# Universal stress protein (Haloplanus): 63-residue minibinder optimization

The target is the universal stress protein from Haloplanus, possibly a single domain of it.

Target sequence: MVQRMLVTALVPAAETDEAVSAARCTFDRLVGFGTREPVFESYAMFDHETVSRDRWGDWPPATRVRTEPGASLLERQWAETLTAFLDRLEQLCDALRAHSSLDLMGDAGDVRRVCAELGATEGPTIYVYDQYGLGIRHRNRLDAVLGQDEQVWIVPAEVRY

Starting binder sequence: MSDEEEIDIEEIIEALEEVMKMFKKFGSNSDDDWKEIKDYLNKNYSSKVAEIVIAIVGYKFFN

Predicted starting complex, target first:
């Protein structure tokens, strides 16, 4: 079943059109253009009519991250990132409990195996990407991207996966 | 020497649940938050359990 989520790219740019172009390159990489294995099946940016604005909100195609509505969008997407991280930890606990309830005391190999199996079946948990298409998982990496000298823009996209 | 090869899966689960509670309490996952969590794990759990939990959370979610 195809699912959809809202993701964002953080890209340095001098102005809106440049930010949109840079982010398009980022999302192209995420759907497998070039030599990368695809993360998503397809994407639609908010400069296109096909994006589901009723579902995600009516966001600008690109916004400076330090102004509204850019800061609001980043805050939303970062909250989703933390929520997905915590949900994954809970799923791991549940899987380990199921393992423990069926078997005697395990070892580190059992834990690694459960983690690998959970990872293989879990959908995307990344909601914010840098300009290179690398997912941002923790706050210090986010702050480093936001703290660079160039203006940083946040560019939303609806992705299918 | 003590035999630390076998681990208590229930202790791993308990430690992971405490990690979840601490992240929820902090509302963030900064390096300072992570350091506080690692310090807590090293203080309150065996070195083997703490090492495993730190590796799981750190590798999957901070690298």
């Amino acid at each position: 079943m195809v699912q959809r989520m809202l993701v964002t790219a953080l890209v340095p740019a001098a102005e809106t059109d440049e930010a949109v172009s840079a982010a398009r390159c980022t999302f192209d990489r995420l759907v497998g253009f070039g030599t990368r294995e695809p993360v998503f099946e397809s994407y639609a940016m908010f400069d296109h009519e096909t994006v589901s604005r009723d579902r995600w909100g009516d966001w600008p195609p690109a916004t400076r991250v330090r102004t509204e509505p850019g800061a609001s969008l980043l805050e939303r997407q970062w909250a989703e990132t933390l929520t997905a991280f915590l949900d994954r930890l809970e799923q791991l606990c549940d899987a380990l409990r199921a393992h423990s309830s069926l078997d005697l005391m395990g070892d580190a190999g059992d834990v690694r195996r459960v983690c690998a199996e959970l990872g293989a079946t879990e959908g995307p948990t990344i909601y914010v990407y840098d300009q290179y298409g690398l997912g941002i998982r923790h706050r210090n990496r986010l702050d480093a991207v936001l703290g660079q000298d160039e203006q940083v823009w946040i560019v939303p996209a609806e992705v299918r996966y | 020497m003590s035999d630390e090869e076998e681990i208590d899966i229930e202790e791993i689960i308990e430690a992971l649940e405490e990690v979840m509670k601490m992240f929820k309490k902090f509302g963030s996952n900064s390096d300072d938050d992570w350091k506080e969590i690692k310090d807590y794990l090293n203080k309150n759990y065996s070195s083997k359990v703490a090492e495993i939990v730190i590796a799981i959370v750190g590798y999957k979610f901070f690298n």

Every structure and every effect on this page was computed: each effect rests on an interface score from a predicted structure, and nothing was measured.

## Trial 1: I13Y/N29Y

Ile13 on helix 1 and Asn29 in the loop after that helix both became tyrosine. The I13Y/N29Y variant, set against the parent sequence (the best design so far), was predicted to be a far weaker binder of the target, so the parent stayed in place. In the parent, Ile13 packed against the target's Cys93, Leu96 and Arg97. The Asn29 side chain hydrogen-bonded to the backbone of target Arg137 and Arg139, and also touched His138. The variant had no reliably predicted placement, so its new contacts cannot be read. Tyrosine is much larger than either original residue, and crowding is a possible cause. The trial does not show which mutation did the harm.

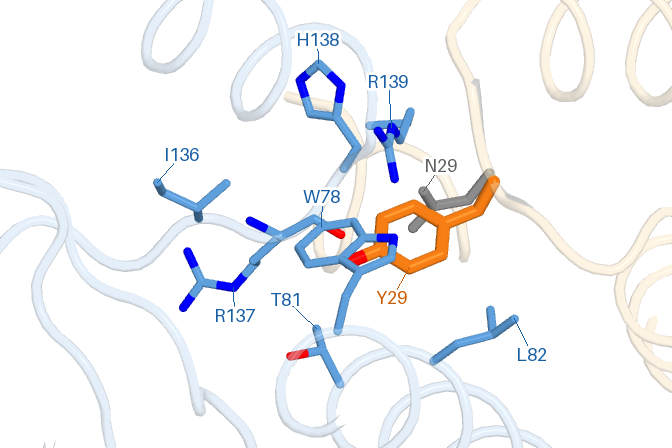
N29Y laid onto the earlier design's pose, near target Trp78, Leu82, Arg137, His138 and Arg139; the old side chain is gray, the new one orange and the target's residues blue. Only one of the repeated predictions is pictured each time, with dashes for its possible hydrogen bonds; only those that persist from model to model count as bonds in the text.

## Trial 2: V19T/D31S

Val19 on helix 1 became threonine, and Asp31 at the start of helix 2 became serine. In this binder, V19T/D31S was predicted to reduce binding by a large margin, and the parent sequence was kept. Val19 had no lasting contact with the target. Asp31 had hydrogen-bonded to target Asn140 through both its backbone and its side chain. The model could not settle on a pose for the variant. Serine is shorter than aspartate and carries no charge, so a weakened link to Asn140 is a plausible factor, though the two mutations were not separated here.

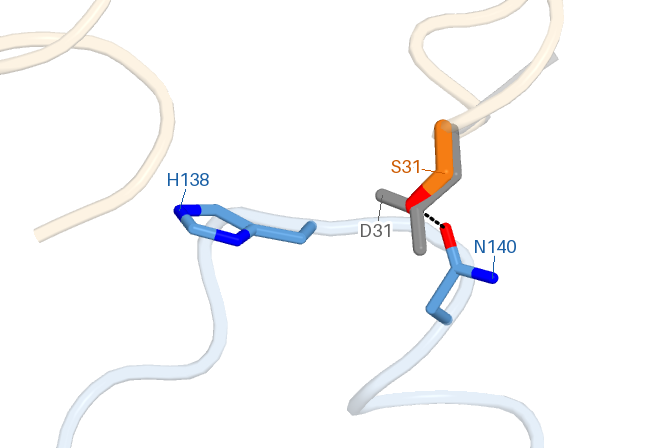
D31S, with target His138 and Asn140.

## Trial 3: I13K

Ile13 on helix 1 became lysine, this time as a single mutation. Following I13K, the complex with the target was predicted to be far less stable, and the parent sequence did not change. Isoleucine had filled a spot beside target Cys93, Leu96 and Arg97, whereas the lysine variant was not placed with any confidence. Lysine brings a positive charge close to the positively charged Arg97, which probably counted against it.

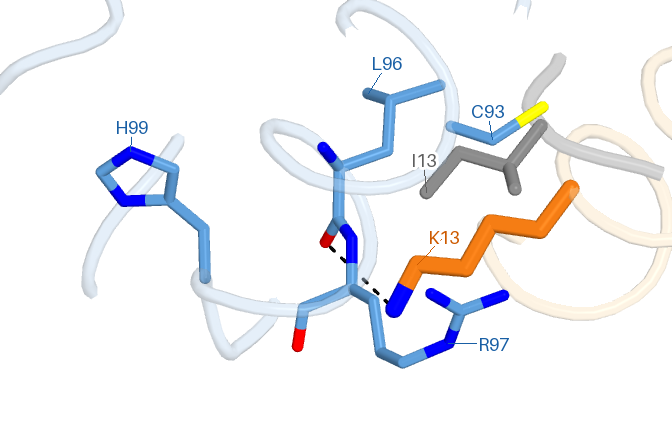
I13K, with target Cys93, Leu96, Arg97 and His99.

## Trial 4: V19T

Val19 on helix 1 became threonine, without the Asp31 change of trial 2. Mutant: V19T; classification: predicted affinity-reducing, by a plain rather than a large margin. The parent sequence was retained. Residue 19 had no lasting target contact before or after. Elsewhere, the binder's Ile9 gained packing on target Leu104, and Asp31 gained a hydrogen bond to target His138. These gains do not explain the loss. Because the pair in trial 2 fell further than V19T alone, D31S probably added harm of its own there.

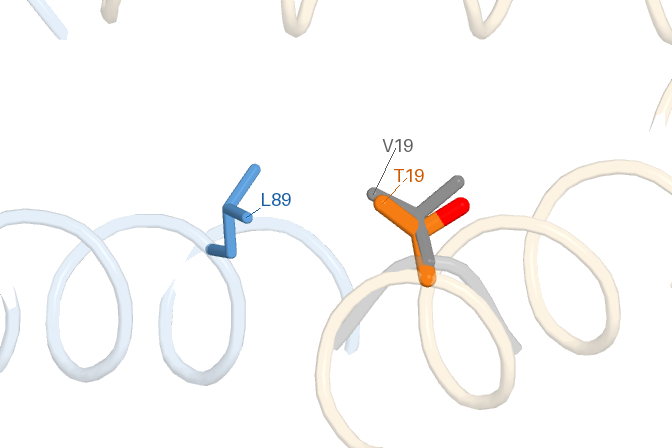
V19T, with target Leu89.

## Trial 5: E5Y/I13F/S28T

Glu5 in the N-terminal loop became tyrosine, Ile13 on helix 1 became phenylalanine, and Ser28 in the loop after helix 1 became threonine. So, the E5Y/I13F/S28T variant versus the parent sequence: the variant was predicted to bind much more weakly, and it was not carried forward. Glu5 had only grazed target Asp107, and Ser28 had no lasting contact, while Ile13 packed on Cys93, Leu96 and Arg97. No dependable pose came out for the variant. Phenylalanine is nonpolar like isoleucine but bulkier, so size may have mattered at position 13. The blame cannot be divided among the three.

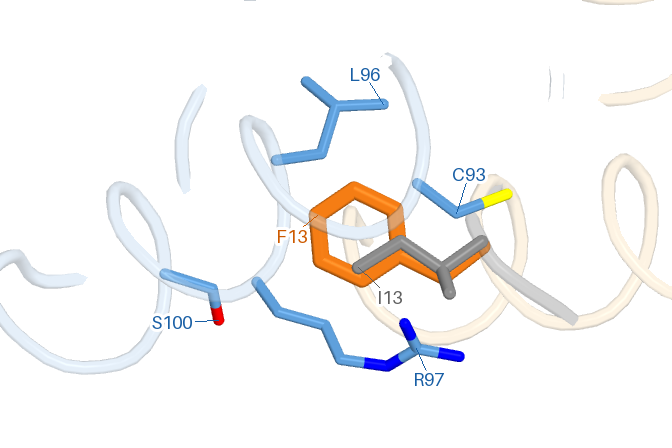
I13F laid onto the earlier design's pose, with target Cys93, Leu96, Arg97 and Ser100.

## Trial 6: F23P

Phe23, on helix 1, became proline. The F23P variant, set against the parent sequence, was predicted to be a far weaker binder of the target, and the parent stood. Phe23 had packed its aromatic ring on target Phe85 and Leu86. With proline, the predicted placement was unreliable. Proline tends to disrupt helices, so the mutation probably disturbed helix 1 as well as removing the ring.

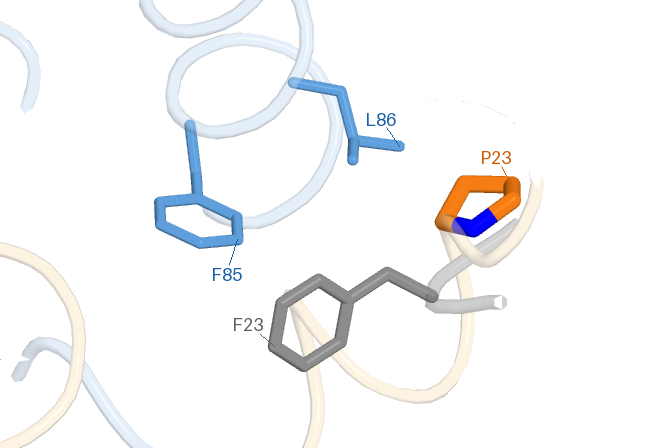
F23P laid onto the earlier design's pose, with target Phe85 and Leu86.

## Trial 7: E17D

Glu17, on helix 1, became aspartate. In this binder, E17D was predicted to reduce binding strongly, and the parent sequence was kept. Glu17 had formed a salt bridge with target Arg97. The aspartate variant had no pose that could be trusted. Aspartate keeps the negative charge but is shorter, so it may have reached Arg97 less well.

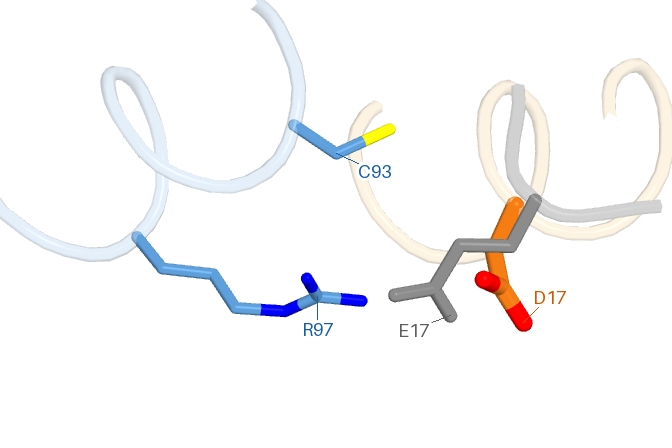
E17D, with target Cys93 and Arg97.

## Trial 8: Y59N

Tyr59, on helix 3, became asparagine. Following Y59N, the complex with the target was predicted to be more stable, and this variant became the new parent sequence. Neither tyrosine nor asparagine made a lasting contact with the target. The one change recorded was distant: the binder's Ile7 gained packing on target Ala108. The contacts do not account for the improvement.

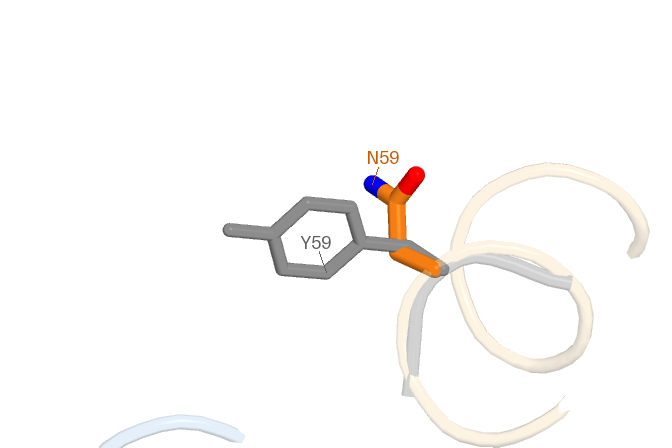
Y59N on helix 3, with no target residue close enough to be drawn.

## Trial 9: N29L

Asn29, in the loop after helix 1, became leucine. Mutant: N29L; classification: predicted affinity-neutral. The parent sequence was left unchanged. Asn29 had touched target Leu82 and His138, and its side chain had hydrogen-bonded to the backbone of Arg137 and Arg139. Leu29 packed instead on Trp78, Leu82 and Phe85, and shared a backbone-to-backbone hydrogen bond with Arg139. The added nonpolar packing may have roughly paid for the lost side-chain hydrogen bonds. In the variant, the binder's Lys60 also lay near the like-charged target Arg88.

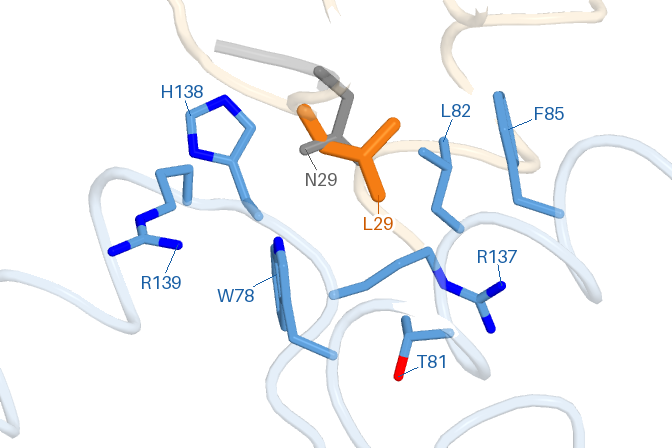
N29L, with target Trp78, Thr81, Leu82, Phe85, Arg137, His138 and Arg139.

## Trial 10: E5D/D31K/K60L

Glu5 in the N-terminal loop became aspartate, Asp31 on helix 2 became lysine, and Lys60 on helix 3 became leucine. So, the E5D/D31K/K60L variant versus the parent sequence: the variant was predicted to bind more weakly, and the parent remained. Glu5 had only brushed the target, and Asp5 did not hold a contact. Lys31 kept the backbone hydrogen bond to target Asn140 but lost the side-chain one. Lys60 had formed a salt bridge with target Glu122; Leu60 packed on Cys115, with its backbone hydrogen-bonded to Arg137. Losing polar links may have outweighed the new packing, but the three effects were not separated.

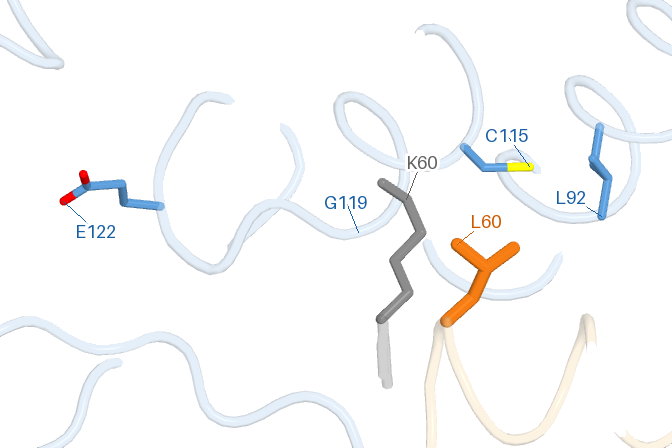
K60L, with target Leu92, Cys115, Gly119 and Glu122.

## Trial 11: M20R/K60M

Met20 on helix 1 became arginine, and Lys60 on helix 3 became methionine. The M20R/K60M variant, set against the parent sequence, was predicted to be a stronger binder of the target, and it became the new parent. Met20 had packed on target Leu89 and Glu90. Arg20 kept those contacts, added Leu86, formed a salt bridge with Glu90, and hydrogen-bonded through its side chain to the backbone of Leu86. Met60 gave up the salt bridge with Glu122 and packed on Phe85 and Arg88. Pairing arginine with the acidic Glu90 is a sensible charge match, but the share due to each mutation is unknown.

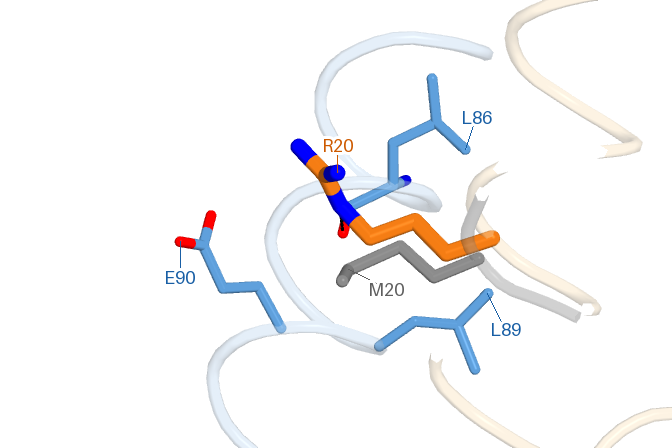
M20R, with target Leu86, Leu89 and Glu90.

## Trial 12: N29L

Asn29 became leucine again, now in a parent carrying Arg20 and Met60. In this binder, N29L was predicted to boost binding, and the variant became the new parent sequence. As in trial 9, the side-chain hydrogen bonds to the backbone of target Arg137 and Arg139 gave way to nonpolar packing, here on Trp78, Thr81, Leu82 and Phe85, plus a backbone-to-backbone hydrogen bond with Arg139. Asp31 lost its side-chain hydrogen bond to Asn140. The same mutation had been neutral in the earlier parent, so its value depended on the surrounding sequence. Removing Lys60, which had lain near Arg88, may have helped.

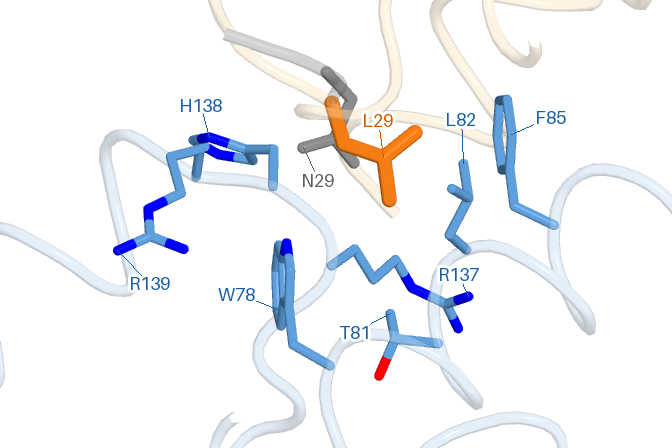
N29L in the later parent, with target Trp78, Thr81, Leu82, Phe85, Arg137, His138 and Arg139.

## Trial 13: S28D

Ser28, in the loop after helix 1, became aspartate. Following S28D, the complex with the target was predicted to be about equally stable, and the parent sequence stayed. Ser28 had made only glancing contact with target Trp78 and Arg139. Asp28 gained a hydrogen bond to Trp78 through its backbone, but no lasting salt bridge with Arg139 appeared, which may be why the charge brought no clear gain.

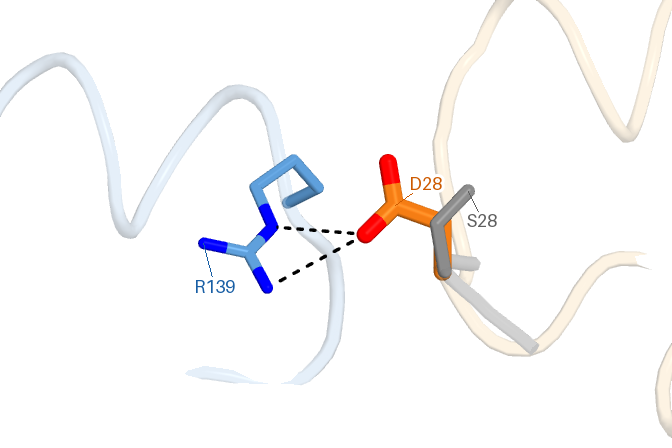
S28D, with target Arg139.

## Trial 14: E4D/S28D/F61M

Glu4 in the N-terminal loop became aspartate, Ser28 became aspartate as in trial 13, and Phe61 on helix 3 became methionine. Mutant: E4D/S28D/F61M; classification: predicted affinity-enhancing. It became the new parent sequence. Asp28 now formed a salt bridge with target Arg139 and a side-chain hydrogen bond to Trp78. Met61 packed on Phe85 and His138, just as Phe61 had. Asp4 came close to the like-charged Asp107, which is unlikely to help. S28D alone had been neutral, so the gain needed at least one of the other mutations, and the trial does not show which.

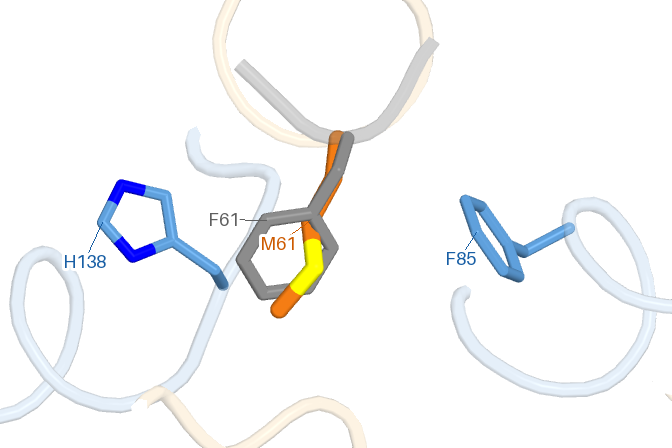
F61M, with target Phe85 and His138.

## Trial 15: D3K/V19R

Asp3 in the N-terminal loop became lysine, and Val19 on helix 1 became arginine. So, the D3K/V19R variant versus the parent sequence: the variant was predicted to bind far more weakly, and the parent was kept. Asp3 had lain at the edge of target Asp107, Ala108, Gly109 and Arg112, and Val19 had grazed Leu89. The variant's pose was too uncertain to interpret. Lysine at position 3 would put a positive charge near Arg112, a possible cost, but neither mutation was tested alone here.

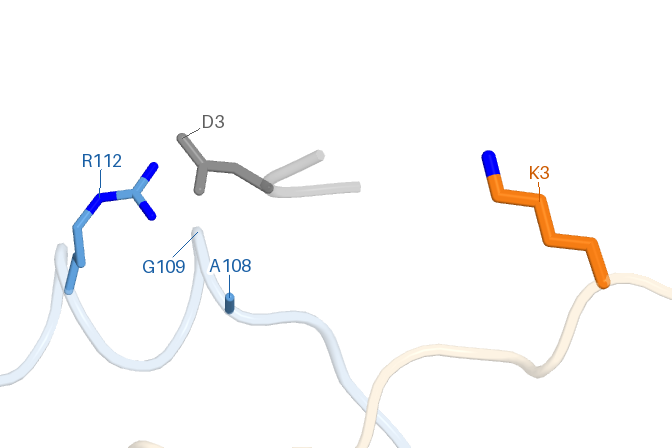
D3K laid onto the earlier design's pose, with target Ala108, Gly109 and Arg112.

## Trial 16: E6T/I7V

Glu6 and Ile7, neighbors in the N-terminal loop, became threonine and valine. The E6T/I7V variant, set against the parent sequence, was predicted to be an equivalent binder of the target, and the parent was not replaced. Residue 6 made only marginal contact before and after. Val7 kept the backbone-to-backbone hydrogen bond with target Gly106 and moved its packing from Asp107 to Ala108. Valine is only slightly smaller than isoleucine and equally nonpolar, which fits the small effect.

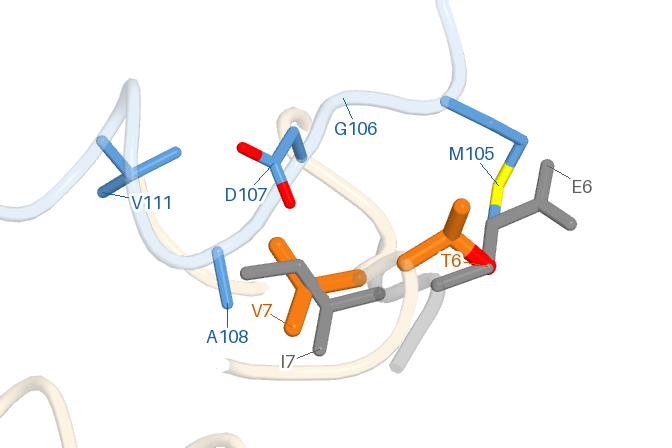
E6T and I7V, with target Met105, Gly106, Asp107, Ala108 and Val111.

## Final design

The best design overall was the trial 14 variant. It differed from the start by E4D, M20R, S28D, N29L, Y59N, K60M and F61M. It was predicted to bind far better than the starting sequence, with a confidently modelled interface.

Final binder sequence: MSDDEEIDIEEIIEALEEVRKMFKKFGDLSDDDWKEIKDYLNKNYSSKVAEIVIAIVGNMMFN

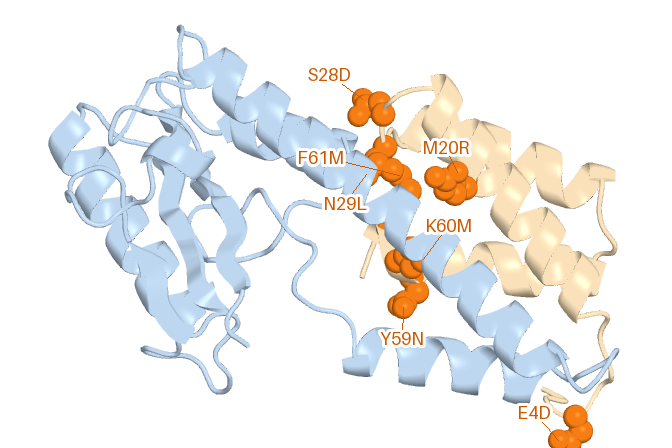
The whole final complex, with the target in pale blue, the binder in pale orange, and the side chains that differ from the start as orange spheres.

## What this target wants from a binder

The predictions favored a helix 1 that keeps a mid-sized nonpolar residue at position 13, against target Cys93, Leu96 and Arg97. Lysine there was predicted to be very costly by itself, and tyrosine and phenylalanine appeared only in combinations that also fell far. Position 17 favored glutamate, whose salt bridge with Arg97 was not replaced by the shorter aspartate. Phe23 supplied an aromatic contact with Phe85; only proline was tried there, so the lesson is to avoid a helix breaker. Val19 touched little, yet threonine was predicted to be worse.

Arginine at position 20 suited acidic Glu90, and methionine at 60 packed on Phe85 and Arg88, but these two were credited only as a pair. Leucine at 29 suited the nonpolar patch of Trp78, Thr81, Leu82 and Phe85, with a clear predicted benefit only once Arg20 and Met60 were present. Asp31 is best kept for its polar contacts with His138 and Asn140, since both replacements came in weaker combinations. Aspartate at 28 can reach Arg139, but was neutral alone.

The main things to avoid are positive charge beside Arg97, proline within helix 1, and the assumption that a mutation's value carries over unchanged from one parent to the next.